# Mutating a minibinder against secreted frizzled-related protein 2

The target is the FZ domain of chicken secreted frizzled-related protein 2.

Target sequence: YKRSNCKPIPAPMLLCRGIEYQSMRLPNLLGHETVQEVLEQATTWIPLVQKQCHPDTRKFLCSLFAPVCIDDLDEIIQPCHSLCEEVKESCAPVMSAFGFPWPDMLDCSRFPKDNDLCIPL

Starting binder sequence: FEELYRRLRRILRRADPGSPESRRRALEEAIELAQEPIERGELNEDEDDQVFLLLMRFIMYGNQ

Backbone model:
């Protein structure tokens, strides 16, 4: 499978408004195969972005739900482990204060150590 | 703030609990209504927390 599965990032996807790219690759690493699935799941995370616990929270979450689509690249661009750790360090206490654990899908061990392909701070 | 909070609650209460799409649309409308006051820094820490809790309770428990 060599063909990129690029989809436009839908305008109602509020999580990714203001992000630097306009096309996303599906399926994402969270297992969402359709634009509708991504839109539904991403919307539940916007309140965390609205808490403004870290300036890069939107970048981090959007990179997981709507990975940048790069033609001829077979790999999905992921956030670097360090980006995840910084967002988690700042935002997990906020979630915990309201009774919400940092979920397994955002566990920083899932993400590559900083390299030339992952999204750094 | 009291007016913003009351409006957010009204939006979320109107969602059809049996329709995931209706619930998502209500959540989106509430998020958009809150976005500008949050970006402009018009909410203090307690008000910010109240908005966050309201939205998260809706996500977790529906229209309760």
């Amino acid at each position: 499978y060599k063909r990129s599965n690029c989809k436009p990032i839908p305008a109602p996807m509020l999580l990714c408004r203001g992000i630097e790219y306009q096309s996303m690759r599906l399926p994402n690493l969270l297992g969402h195969e359709t634009v509708q699935e991504v839109l539904e799941q991403a919307t539940t995370w916007i309140p965390l972005v609205q808490k403004q616990c870290h300036p890069d929270t939107r970048k981090f979450l959007c990179s997981l739900f709507a990975p940048v689509c790069i033609d001829d690249l077979d790999e999905i661009i992921q956030p670097c482990h360090s980006l995840c750790e910084e967002v988690k360090e700042s935002c997990a206490p906020v979630m915990s204060a309201f009774g919400f654990p940092w979920p397994d899908m955002l566990d920083c061990s899932r993400f590559p150590k900083d390299n030339d392909l992952c999204i750094p701070l | 703030f009291e007016e913003l909070y009351r409006r957010l609650r009204r939006i979320l209460r109107r969602a059809d609990p049996g329709s995931p799409e209706s619930r998502r649309r209500a959540l989106e409308e509430a998020i958009e209504l809150a976005q500008e006051p949050i970006e402009r820094g018009e909410l203090n820490e307690d008000e910010d927390d109240q908005v966050f809790l309201l939205l998260m309770r809706f996500i977790m428990y529906g229209n309760q």

All binding predictions here, structures and outcomes alike, are computed rather than measured.

## Step 1: p.Ile31Ala/p.Ile38Arg/p.Met60Pro

Problem. In binder helix 2, Ile31 touches target Leu14 and Ile46, its backbone hydrogen-bonding to target Gln50, where Ile38 also rests. In helix 3, Met60 meets target Phe100. What does replacing these hydrophobic residues do?

Solution. The ranking barely moves, so the starting design remains the parent sequence. Ala31 loses target Leu14, and Pro60 loses Phe100. Arg38 hydrogen-bonds to target Gln50 and the Pro47 backbone, but approaches the like-charged Lys51. Gains and losses may cancel.

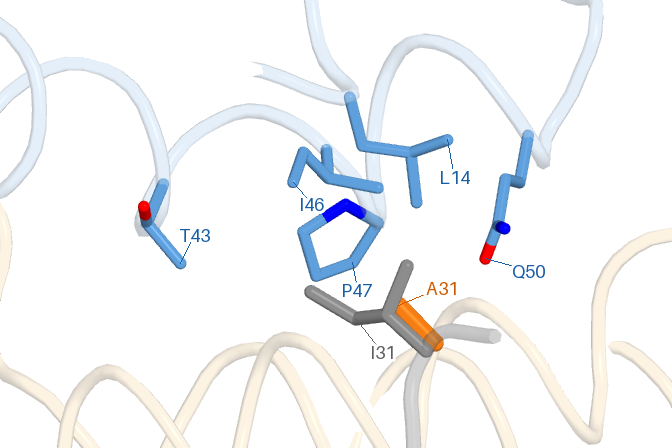
p.Ile31Ala (old side chain gray, new orange) with target Leu14, Thr43, Ile46, Pro47 and Gln50 (blue). Dashes in these pictures mark polar contacts in a single prediction; the description keeps to bonds found in a majority of the models.

## Step 2: p.Glu21Arg/p.Gln50Arg

Problem. Binder Glu21 (helix 2) and binder Gln50 (helix 3) make no lasting target contact. Do arginines here matter?

Solution. The predicted effect is neutral, and neither is kept. Arg21 only grazes target Gln36 and Arg50 finds no partner, probably leaving both too peripheral to contribute.

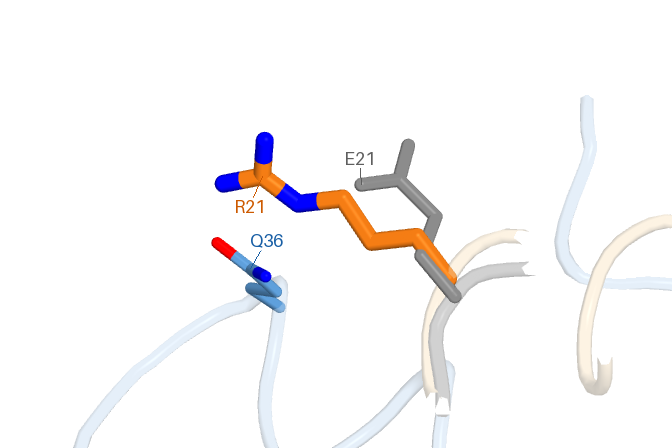
p.Glu21Arg with target Gln36.

## Step 3: p.Ile31Val/p.Met60Tyr/p.Gln64Pro

Problem. Binder Ile31 lies against target Leu14 and Ile46, and Met60 against target Phe100, while the binder's terminal Gln64 has no target partner. How does this combination fare?

Solution. It ranks about level and is dropped. Val31 trades target Leu14 for Pro47 and retains the backbone hydrogen bond, while Tyr60 still meets target Phe100. Similar nonpolar packing may explain the tie.

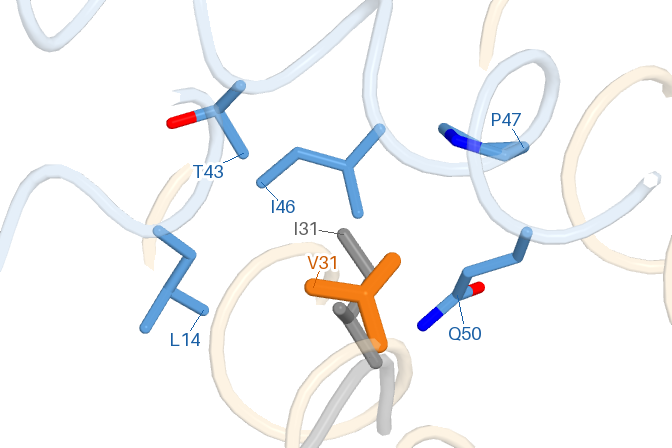
p.Ile31Val with target Leu14, Ile46, Pro47 and Gln50.

## Step 4: p.Ile31Tyr/p.Ile59Val/p.Met60Arg

Problem. Binder Ile31 touches target Leu14 and Ile46; in helix 3, Ile59 covers target Thr44 and Pro47, and Met60 meets target Phe100. What follows from changing them together?

Solution. The variant underperforms in silico and is discarded. Tyr31 hydrogen-bonds to target Arg58 but loses the backbone bond to Gln50, while Val59 and Arg60 keep their predecessors' partners. Binder Leu27 leaves target Thr43, so the bulky ring may displace helix 2, though no mutation is isolated.

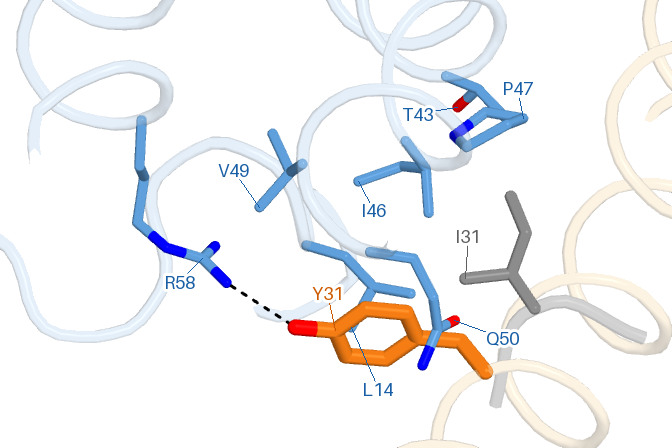
p.Ile31Tyr with target Leu14, Ile46, Gln50 and Arg58.

## Step 5: p.Phe52Tyr/p.Met60His

Problem. In binder helix 3, Phe52 sits against target Pro47, Lys51 and Phe98, and Met60 against target Phe100. How do more polar, aromatic replacements rank?

Solution. They rank better, and both enter the parent sequence. Tyr52 keeps its neighbors and here also reaches target Leu48; His60 stays on target Phe100. Rings with polar edges may suit partly exposed hydrophobic sites, but neither mutation can be credited alone.

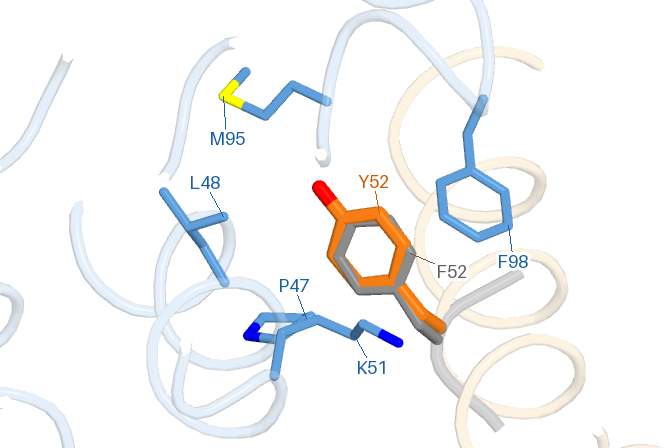
p.Phe52Tyr with target Pro47, Leu48, Lys51 and Phe98.

## Step 6: p.Glu28Ala/p.Asp46Glu

Problem. Binder Glu28 (helix 2) brushes target Pro12, Leu39 and Thr43, whereas binder Asp46 (helix 3) has no stable target contact. What happens when both change?

Solution. The predicted effect is positive, and both carry forward. Ala28 only skims target Leu14 and Thr43, and Glu46 stays unengaged, so contacts do not explain the gain. Alanine may stabilize the helix or avoid partly burying a charge.

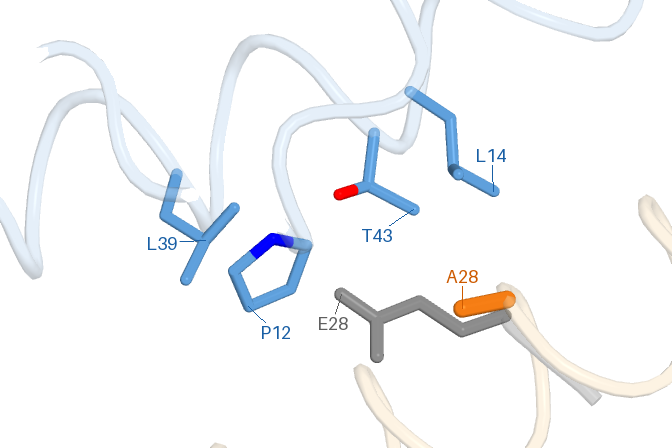
p.Glu28Ala with target Pro12, Leu14, Leu39 and Thr43.

## Step 7: p.Gln35His/p.Ile59His

Problem. Binder Gln35 (helix 2) hydrogen-bonds to target Gln50, and Ile59 rests on target Thr44. What do histidines do here?

Solution. The design ranks far worse and is rejected. His35 gives up the hydrogen bond and touches target Leu14, while His59 remains on Thr44. The binder shifts, its Arg24 exchanging packing for a salt bridge with target Glu40. Histidine may lack glutamine's flexible reach, or fit poorly in isoleucine's place.

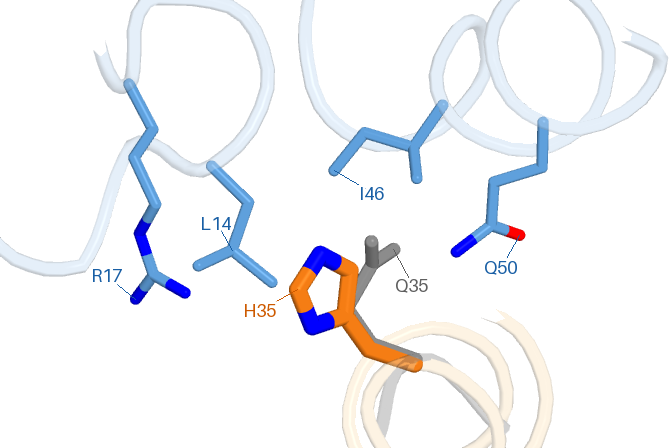
p.Gln35His, the old binder overlaid on the new pose, with target Leu14, Arg17, Ile46 and Gln50.

## Step 8: p.Glu21Arg

Problem. Binder Glu21 now hydrogen-bonds to target Gln36, but lies near the like-charged target Glu40. What does charge reversal do?

Solution. It underperforms in silico, so Glu21 stays. Arg21 merely brushes target Gln36 and Glu40, forming no salt bridge. Losing the hydrogen bond may outweigh relieving the repulsion in this context; in step 2 there is no such bond to lose.

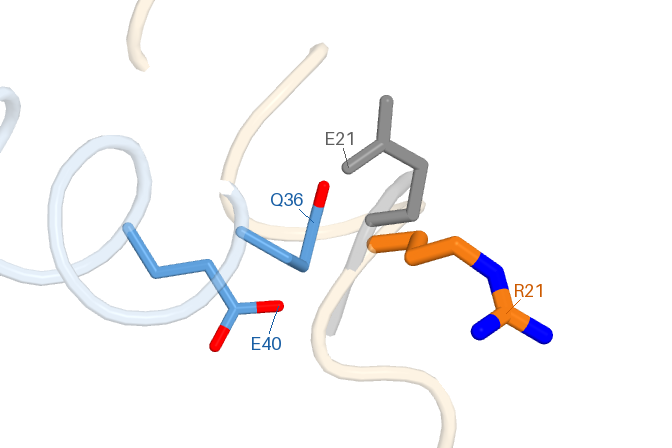
p.Glu21Arg with target Gln36 and Glu40.

## Step 9: p.Glu21Arg/p.Tyr52Phe/p.His60Tyr

Problem. Binder Glu21 bonds to target Gln36, Tyr52 contacts target Pro47, Lys51 and Phe98, and His60 meets target Phe100. How does this variant compare?

Solution. The predicted effect is strongly negative, and the parent sequence stands. Arg21 loses contact, Phe52 adds target Leu48, and Tyr60 adds target Met95 and Pro101, hydrogen-bonding to the latter's backbone. Binder Arg24 again swaps its packing for a salt bridge. The additions apparently cannot offset the losses along helix 2.

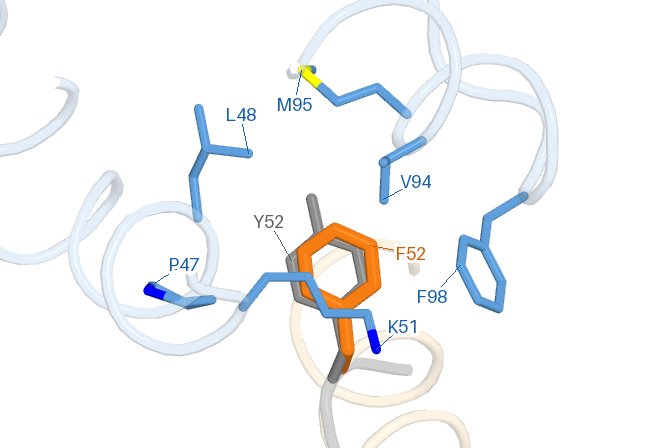
p.Tyr52Phe with target Pro47, Leu48, Lys51 and Phe98.

## Step 10: p.Glu21Arg/p.Ile31Val

Problem. Binder Glu21 bonds to target Gln36, while Ile31 touches target Ile46 and Pro47 and bonds through its backbone to Gln50. What does this pairing do?

Solution. It ranks about the same and is not adopted. Val31 preserves those contacts, and Arg21 only grazes target Glu40. Valine may offset the cost seen in step 8, but the contacts do not show how.

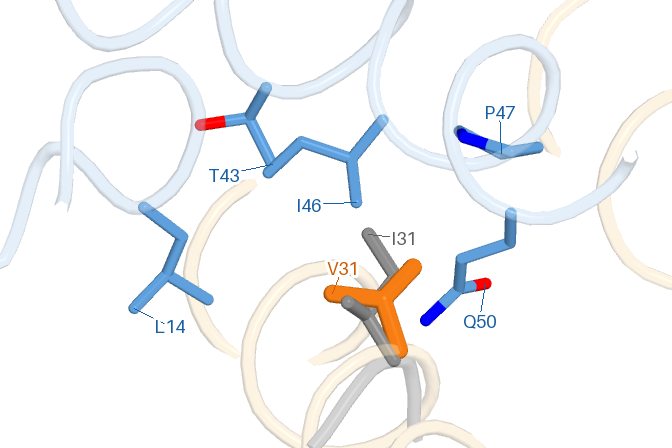
p.Ile31Val with target Ile46, Pro47 and Gln50.

## Step 11: p.Ile38Arg/p.Tyr52Phe

Problem. Binder Ile38 leans on target Gln50, and Tyr52 on target Pro47, Lys51 and Phe98. What results from adding a charge and removing a hydroxyl?

Solution. The variant ranks worse and is set aside. Arg38 hydrogen-bonds as in step 1, again near target Lys51, and Phe52 adds target Leu48. The binder moves, its Arg24 and Leu27 leaving target Thr43. Charge repulsion could contribute, though Arg38 is tolerated in step 1; so could the missing hydroxyl, shared with step 9.

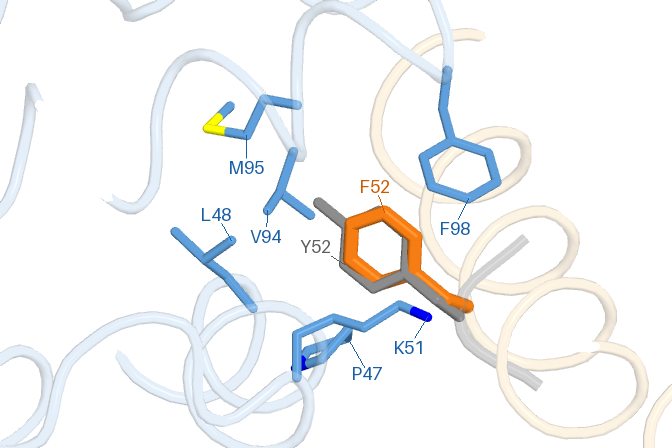
p.Tyr52Phe with target Pro47, Leu48, Lys51 and Phe98.

## Step 12: p.Asn44Thr/p.Glu47Gln/p.Leu55Phe

Problem. Binder Asn44 (loop) and Glu47 (helix 3) lack lasting target contacts, while Leu55 (helix 3) touches target Pro47. How do their replacements fare?

Solution. They outperform the parent sequence in silico, and all are kept. Phe55 stays on target Pro47, and binder Thr44 and Gln47 remain unengaged. Aromatic rings often pack well against proline, a plausible explanation, although the other mutations may contribute.

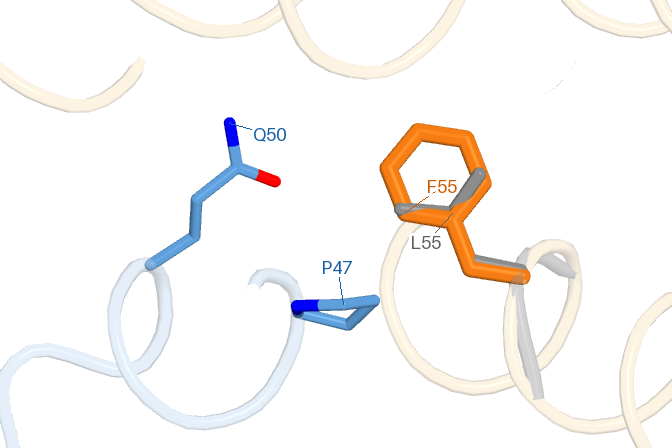
p.Leu55Phe with target Pro47 and Gln50.

## Step 13: p.Gln64Pro

Problem. Gln64, in the binder's terminal loop, has no consistent target partner. Does proline make a difference?

Solution. It ranks slightly better and is retained. Pro64 has no target partner either, so contacts offer no explanation; it might stiffen the tail.

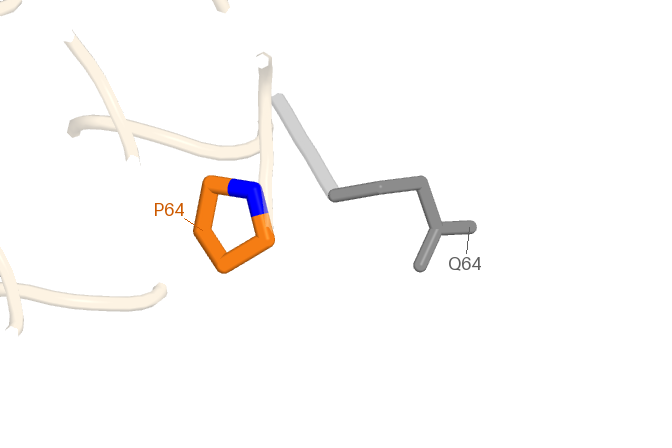
p.Gln64Pro, with no target residue near enough to draw.

## Step 14: p.His60Trp

Problem. Binder His60 lies against target Phe100. What does a larger ring do?

Solution. The predicted effect is negative, so His60 stays. Trp60 still reaches only target Phe100, while binder Glu21 loses its hydrogen bond to target Gln36. The added bulk may subtly disturb the fit without gaining a partner.

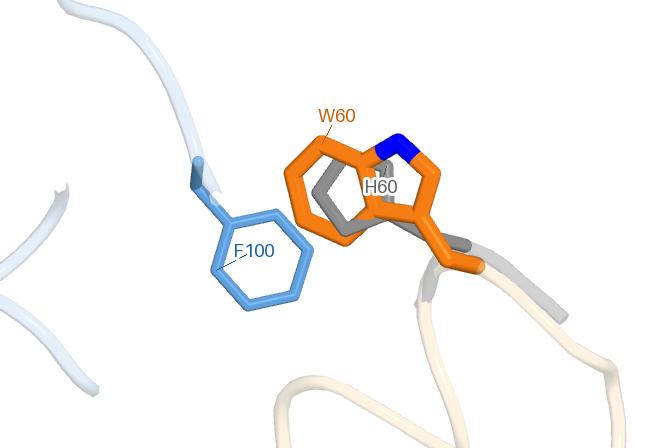
p.His60Trp with target Phe100.

## What this target wants from a binder

The best design comes from step 13 and carries p.Glu28Ala/p.Asn44Thr/p.Asp46Glu/p.Glu47Gln/p.Phe52Tyr/p.Leu55Phe/p.Met60His/p.Gln64Pro. It ranks far better than the start, with a confidently predicted interface.

Final binder sequence: FEELYRRLRRILRRADPGSPESRRRALAEAIELAQEPIERGELTEEQDDQVYLLFMRFIHYGNP

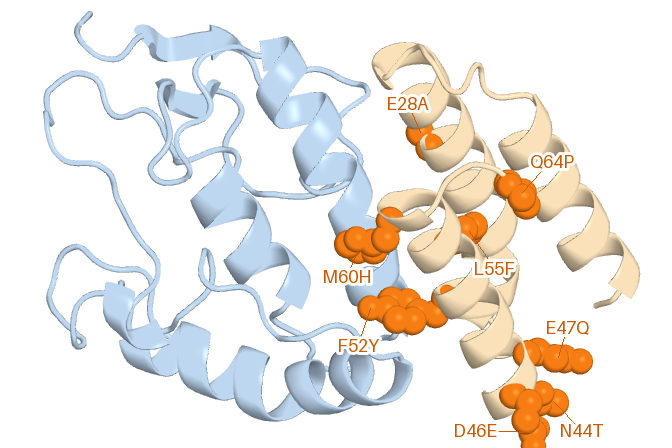
The final complex, target pale blue and binder pale orange, with side chains that differ from the start as orange spheres.

On binder helix 3, the predictions favor rings against the target's hydrophobic surface: Tyr52 on Pro47, Lys51 and Phe98, Phe55 on Pro47, and the compact His60 on Phe100. Each arrives with other mutations, so individual credit is uncertain. The binder's nonpolar Leu53, Met56 and Ile59 complete this face, and its Asp48 and Asp49 form salt bridges with target Lys51.

On helix 2, they favor a medium aliphatic residue at 31 against target Ile46 and Pro47, Gln35 and Ile38 at target Gln50, and Arg24 and Leu27 packed around target Thr43. Acidic side chains suit the edges, where Glu21 bonds to target Gln36 and Glu32 pairs with target Arg17. Alanine appears to suit binder position 28.

The predictions disfavor binder Trp60 and, as a lone mutation, Arg21. Less certainly, since they appear only in combinations, they disfavor Tyr31, histidines at 35 and 59, and a return to Phe52. New hydrogen bonds or salt bridges do not appear to compensate for losing helix 2 packing around target Thr43.